Side-chain substitutions in a nanobody against a DUF3168 domain-containing protein

A phenylalanine, presenting its aromatic ring from a strand that also carries an arginine, marks the site considered here. The target is a DUF3168 domain-containing protein from Betaproteobacteria, possibly a single domain of it, and the binder is a nanobody. All structures, and all judgements that binding rises, falls or holds, are computed rather than measured.

Target sequence: MADPLAWEMALTRAEFLRLLPVAVGDAPFRIDGDGIVSNGGPPPWRIRLEDRPPRAFGPVGIPVLAVTLEVDADGAARDAFIARFLLGYQRAGG

Starting nanobody: QVQLVESGGGLVQVGGSLRLSCVVSGSVSNILAMGWYRQAPGKRREMVADIDYGGGTEYAGSVKGRFTISRDNAKKTSYLQMNNVKPEDTGVYYCRLYAIIIYWGQGTQVTVSS

The predicted pose of the binder on its target:
């Protein structure tokens, strides 16, 4: 099992989930509470979400979502998945 | 690759002033806000000041009236002006960038000596 990766994102849980299919290359997955698990591979992966207190800033807060990703792959296959995953969120913003 | 580089930390006498800078390098779009956090040894990292894209600011109560956050959008830089510093201001100061992915800098040490 490769080491998990973690980020915080300025997204609600709903926004994260809306973007997830593209970020994982349209691979099927299932949602189980705070966890999200791929339906197999390649590669198999798992995500855990944690809502954090939003950044309070006057009347408008910025959502903060903690995202942990585990990818059951090594080397180039792992790097390619992570790169696609991050690109899906870096580009899709909104 | 997005990086946050803090600078301006160092040793400062009680009652003195210090100015911290945080420069965002790399391609990043949709910057929502920038902020400064600090962490003293053995303590949790705490918010010091935040500034949003429209210039709205928020401060921790312990620094209000002494610290001022500002930014230069063209330079993608945030500044923290620390005036009338106190021993309890000692710690590592971290820049935080709120884009879709939230980024942290590596931190810059501020040490307030009596």
């Amino acid at each position: 099992m490769a080491d998990p990766l973690a980020w915080e994102m300025a997204l609600t849980r709903a926004e994260f989930l809306r973007l997830l299919p593209v970020a994982v290359g349209d691979a099927p997955f299932r949602i189980d509470g705070d966890g999200i698990v791929s339906n197999g591979g390649p590669p198999p992966w798992r995500i855990r979400l944690e809502d954090r207190p939003p950044r309070a800033f006057g009347p408008v807060g910025i959502p903060v979502l903690a995202v942990t990703l585990e990818v059951d792959a090594d080397g180039a296959a792992r790097d390619a998945f992570i790169a696609r995953f991050l690109l899906g969120y870096q580009r899709a913003g909104g | 690759q997005v990086q946050l580089v803090e600078s301006g930390g160092g040793l400062v006498q009680v009652g003195g002033s210090l100015r911290l800078s945080c420069v965002v390098s790399g391609s990043v779009s949709n910057i929502l806000a920038m902020g400064w956090y600090r962490q003293a040894p053995g303590k949790r990292r705490e918010m010091v000041a935040d500034i949003d894209y429209g210039g709205g600011t928020e401060y921790a109560g312990s620094v209000k009236g002494r610290f001022t956050i500002s930014r230069d959008n063209a330079k993608k830089t945030s500044y923290l002006q620390m005036n009338n510093v106190k021993p309890e201001d000692t710690g590592v100061y971290y820049c935080r960038l709120y884009a879709i992915i939230i980024y942290w800098g590596q931190g810059t040490q501020v040490t307030v000596s009596s």

Residues are numbered sequentially along each chain, without an antibody numbering scheme. In the starting model, that phenylalanine, F57, meets D50, D52 and E58 of the binder's CDR2, and D50 forms a salt bridge with the arginine, R55. In CDR3, I100 and I102 make backbone hydrogen bonds with target A10 and E8, respectively, while R96 pairs with the charge of E8. Each design is made from, and compared with, the best so far, called the parent.

1. The substitution I102T alters a CDR3 isoleucine that bonds to the backbone of target E8 and lies against E8, M9, A10 and V64. This design is predicted to bind far more weakly than the parent, which is retained. No reliable bound arrangement emerges. Threonine keeps the branched shape but is smaller and polar, so it probably covers this largely nonpolar patch poorly.

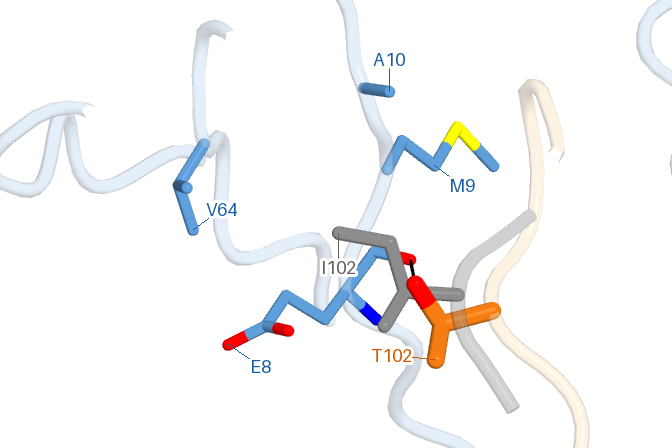
I102T beside target E8, M9, A10 and V64, with the old side chain in gray, the new one in orange and target residues in blue. Only one of the repeated predictions is pictured each time, with dashes for its possible hydrogen bonds; the description keeps to bonds found in a majority of the models.

2. Y98N replaces a CDR3 tyrosine that rests against target R55 and I62. The substitution likely makes the nanobody a much looser binder, and Y98 stays. The complex is too uncertain for new contacts to be assigned, but a short amide presumably cannot supply the reach and broad surface of the ring.

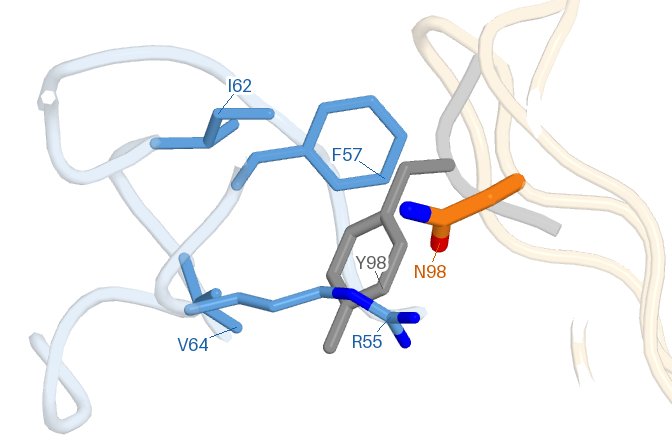
Y98N with target R55, F57, I62 and V64.

3. I102F puts an aromatic ring in place of the isoleucine that contacts target E8, M9, A10 and V64. In silico, it should raise affinity, and this design becomes the parent. F102 keeps the backbone bond to E8 and reaches target I62, though M9 drops from its contacts. Elsewhere, binder A33 meets F57, and binder Y37 and Y98 form hydrogen bonds with R55, while the packing of D50 against R55 and of Y98 against I62 is lost. The larger hydrophobic side chain probably fills the space between target A10, I62 and V64 more completely.

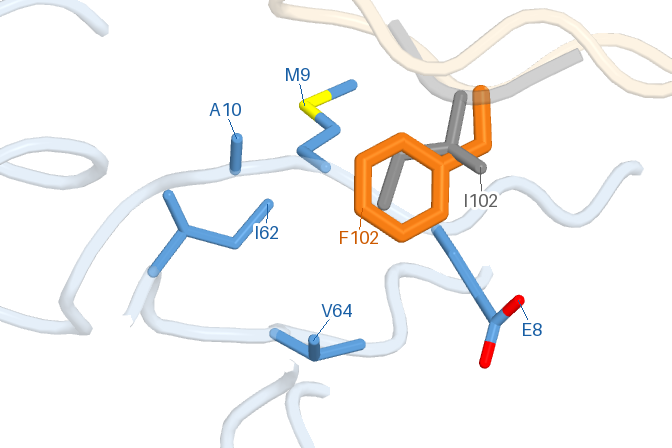
I102F among target E8, M9, A10, I62 and V64.

4. F102R exchanges that ring, seated against target E8, A10, I62 and V64, for a positively charged side chain. The predicted consequence is that binding worsens greatly, so F102 is kept. The nanobody can no longer be placed with confidence. Although arginine could in principle pair with E8, burying a charge beside I62 and V64 probably costs more than such a pair could return.

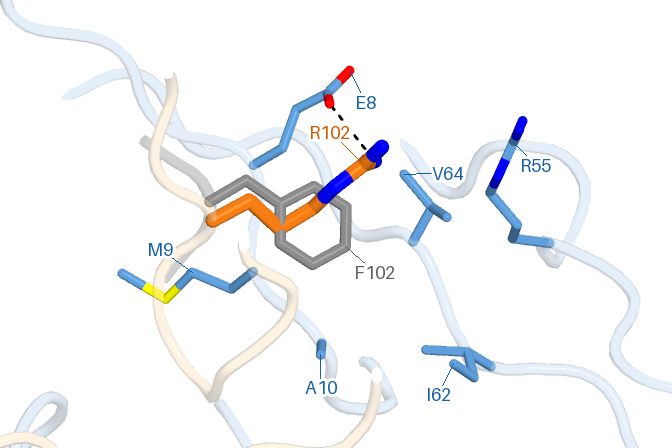
F102R with target E8, M9, A10, R55, I62 and V64.

5. N30S shortens a CDR1 asparagine that touches target G93 and forms a hydrogen bond with its backbone. Computed affinity is roughly maintained, and the parent is unchanged. Serine only grazes G93 and G94, while binder I101 gains contact with target Y89. Either the hydrogen bond contributes little, or the new contact offsets its loss.

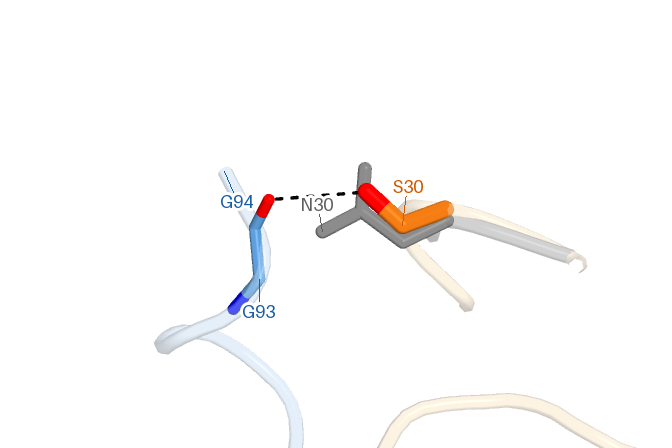
N30S near target G93 and G94.

6. Y98K introduces lysine where tyrosine now forms a hydrogen bond with target R55 and lies against both R55 and F57. Modelled binding is sharply down, and the substitution is discarded. No dependable complex is obtained. Loss of the ring is a likely cause, perhaps compounded by a positive charge next to R55.

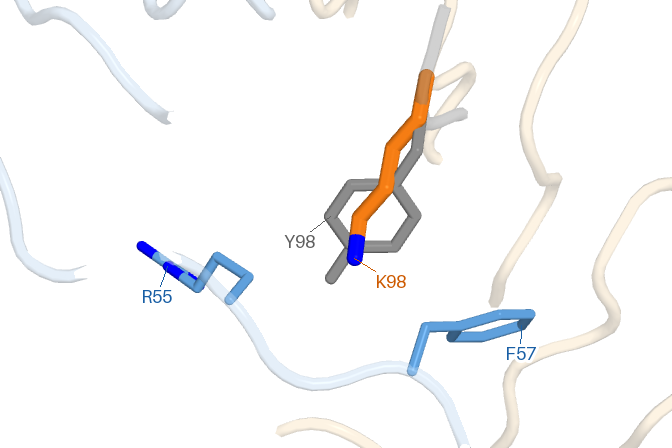
Y98K beside target R55 and F57.

7. Y98G removes the same side chain, with its contacts to target R55 and F57, altogether. This binder is expected to bind far more weakly than the parent, which stands. Its position on the target is again unresolved. Because glycine adds no charge, the missing ring may be explanation enough, although a more flexible CDR3 could also contribute.

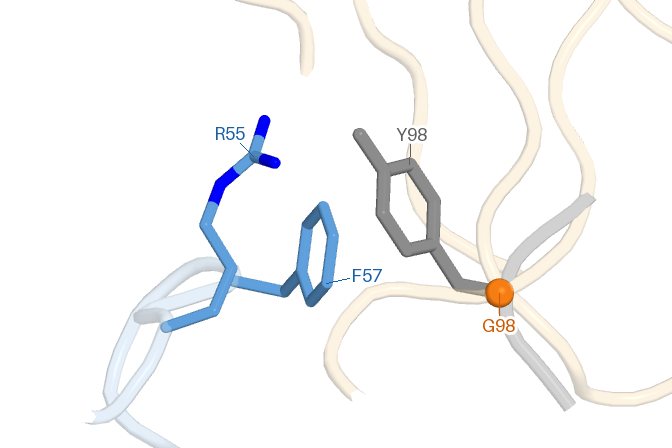
Y98G laid onto the earlier design's pose, with target R55 and F57.

8. L32I moves the branch point of a CDR1 side chain that touches target I62. The prediction is a tighter binder, and I32 is carried forward with F102. Isoleucine contacts F57 as well as I62, and binder I100 and I101 both gain contact with target Y89. Since size and hydrophobicity scarcely change, the benefit probably comes from shape, possibly through a small adjustment in how CDR3 sits.

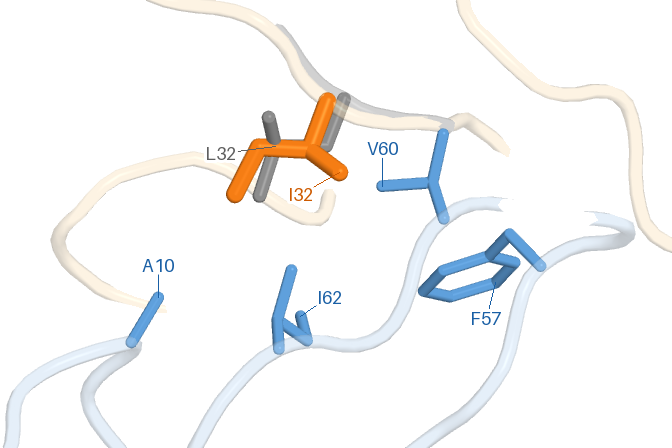
L32I with target A10, F57, V60 and I62.

9. I101L makes the opposite exchange in CDR3, where isoleucine lies against target W7 and M9 on a strand and L86 and Y89 on a helix. In silico, it should lower affinity, so I101 remains. Leucine keeps W7, M9 and Y89 but trades L86 for Q90. Giving up a nonpolar neighbour for a polar one suggests a poorer fit between strand and helix.

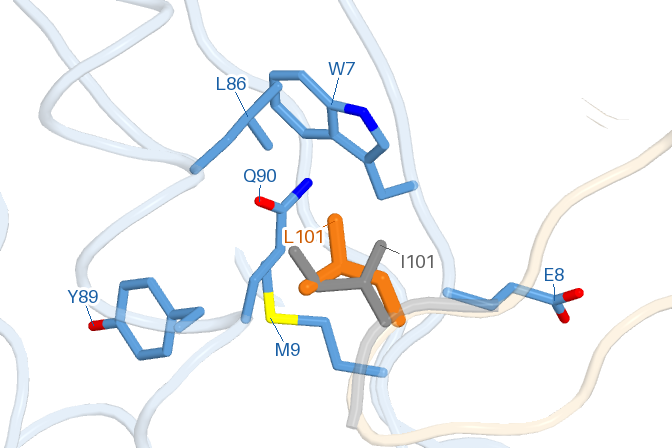
I101L among target W7, E8, M9, L86, Y89 and Q90.

10. S29G in CDR1 is combined with D52T and G56I in CDR2. In the parent, S29 only brushes target Q90 and G93, D52 has marginal contact with F57 and G58, and G56 has no consistent partner. Together they are predicted to improve binding, and all three pass into the new parent. T52 now rests on F57 and I56 on target P59, while G29 remains at the fringe. Binder N30 also gains a backbone-to-backbone hydrogen bond with G93, and I100 reaches target A92. Added nonpolar contact in CDR2 and greater backbone freedom in CDR1 are both plausible causes, but no single substitution can be credited.

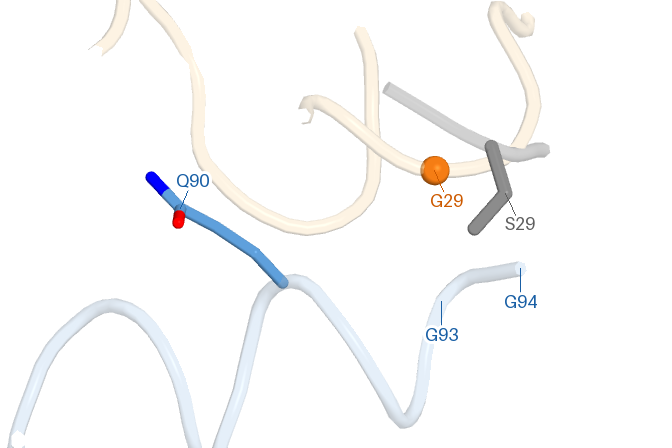
S29G near target Q90, G93 and G94.

11. F102I restores the original residue where phenylalanine now contacts target E8, M9, A10, I62 and V64. Computed affinity is much worse, and the parent keeps F102. Isoleucine preserves the backbone bond to E8 but does not reach I62; binder I100 also loses A92, while Y98 gains contact with R55. This agrees with design 3 and supports the inference that the ring's extra reach matters.

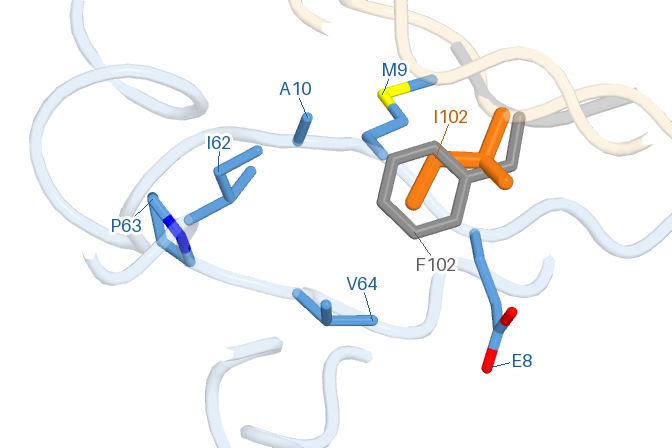
F102I with target E8, M9, A10, I62, P63 and V64.

12. Y98D places an acid where the parent's tyrosine leans on target F57. Predicted binding falls steeply, and the design is set aside. Aspartate forms a salt bridge with target R55 but leaves F57, and binder R96 now lies close to the like charge of R55. The contacts of I56 with target P59 and of I101 with target Y89 also disappear. The new charge pair apparently cannot make up for the ring, which every replacement tried here lacks.

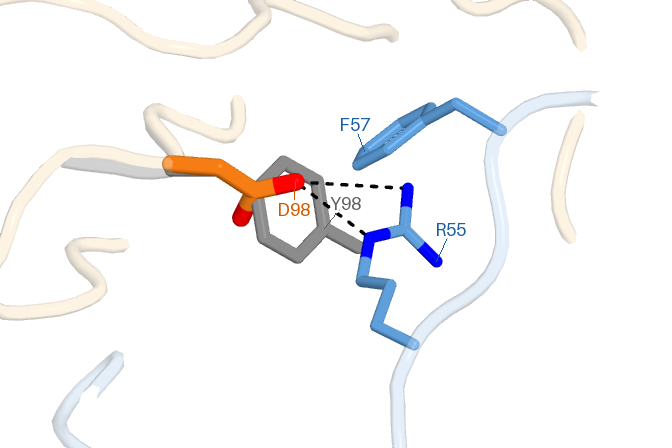
Y98D beside target R55 and F57.

13. A33Y enlarges a CDR1 alanine that sits against target F57. This design is modelled as binding far more weakly than the parent, so A33 is retained. The tyrosine forms a hydrogen bond with R55 and touches R55, F57 and I62, while binder N30 and Y98 gain interactions with G93 and R55, respectively. However, Y98 loses F57, F102 loses I62 and I56 loses P59. The bulky ring seems to win its contacts by displacing more useful ones.

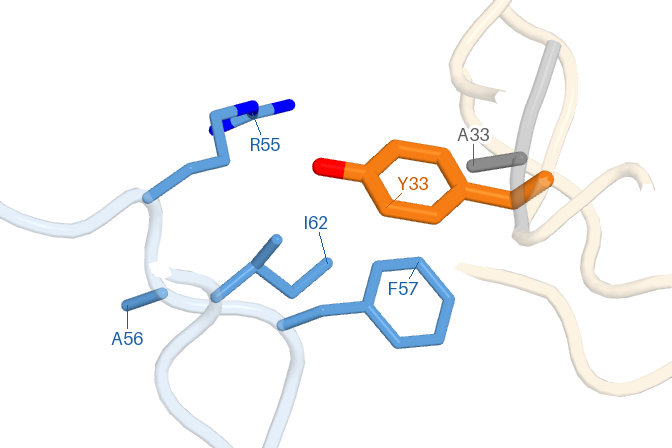
A33Y with target R55, A56, F57 and I62.

14. I56Y substitutes tyrosine for the CDR2 isoleucine that touches target P59. The expected result is a binder neither appreciably tighter nor looser, and I56 stays. Tyrosine spreads across F57, G58 and P59. The position appears to have room for a ring, though the contacts do not explain why wider coverage brings no gain.

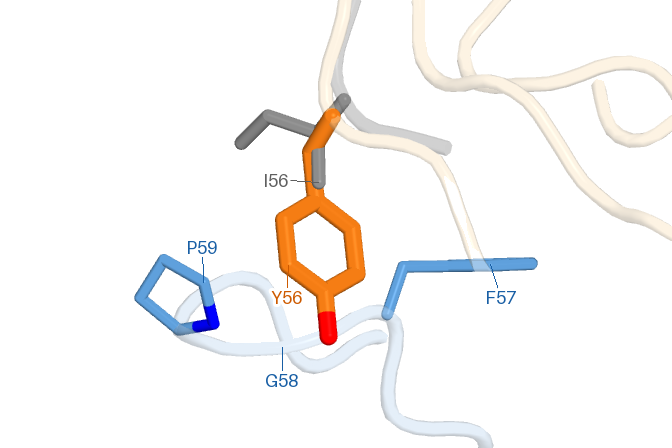
I56Y beside target F57, G58 and P59.

15. S27G removes a CDR1 side chain that only skims target Q90. In silico, it should leave affinity about the same, and it is not carried forward. Glycine is just as loosely associated with Q90, consistent with a peripheral position that contributes little.

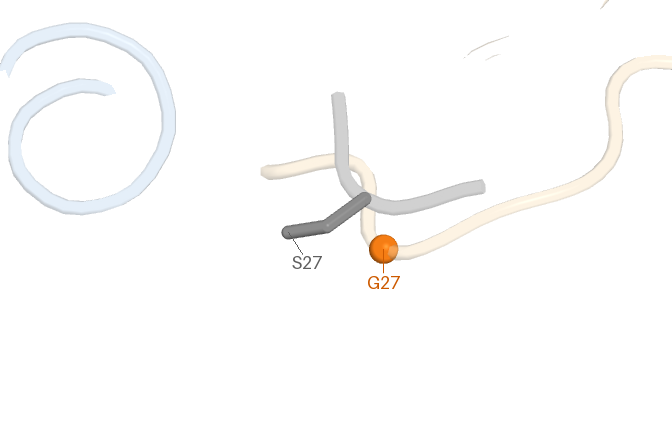
S27G, with no target residue close enough to be drawn.

16. D50N neutralises the CDR2 aspartate that forms a salt bridge with target R55 and touches F57. Binding is predicted to hold at about the same level, and the parent is kept. Asparagine maintains the F57 contact, while binder E58 takes up a salt bridge with R55. One acid may thus stand in for another, so the result does not show that pairing with R55 is dispensable.

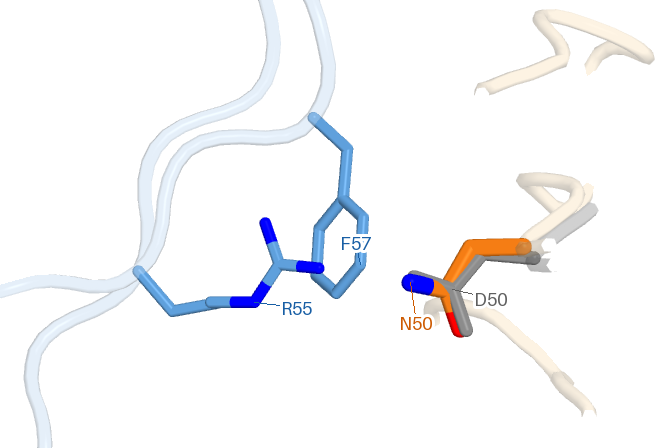
D50N with target R55 and F57.

The best design overall is design 10, which carries S29G, L32I, D52T, G56I and I102F. It is predicted to bind far better than the starting nanobody, and its interface is modelled with confidence.

Final nanobody: QVQLVESGGGLVQVGGSLRLSCVVSGSVGNIIAMGWYRQAPGKRREMVADITYGGITEYAGSVKGRFTISRDNAKKTSYLQMNNVKPEDTGVYYCRLYAIIFYWGQGTQVTVSS

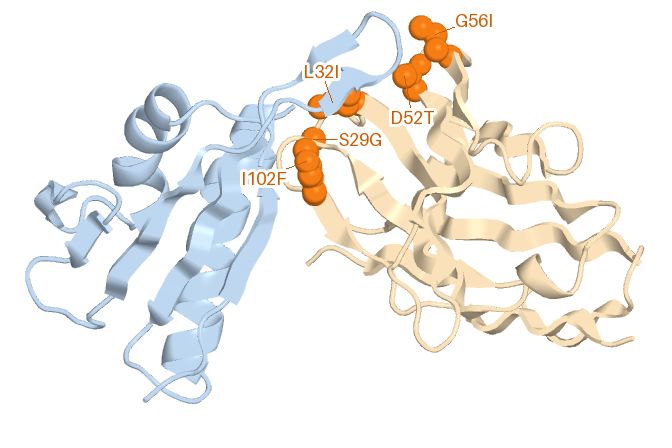
The whole final complex, with the target in pale blue, the binder in pale orange and side chains that differ from the start as orange spheres.

Against this target, the predictions favor a CDR3 that combines backbone pairing with closely fitted hydrophobic side chains. Binder I100 and F102 bond to the backbone of target A10 and E8, supported by a salt bridge from R96 to E8 and a hydrogen bond from Y103 to Q90. Of the residues tried, phenylalanine is preferred at 102, where it reaches target I62; tyrosine at 98, beside F57 and R55; and isoleucine at 101, between strand and helix. Around target F57, P59 and I62, the favored binder has isoleucine at 32 and a small residue at 33, along with T52 and I56, whose benefit is seen only jointly with G29. An acid remains within reach of R55, whether at binder position 50 or 58.

The predictions tolerate the substitutions tried at binder positions 27, 30 and 50, as well as tyrosine at 56. They disfavor small polar or charged residues at 102, loss of the ring at 98 and bulk at 33, even when the replacement offers a new salt bridge or hydrogen bond.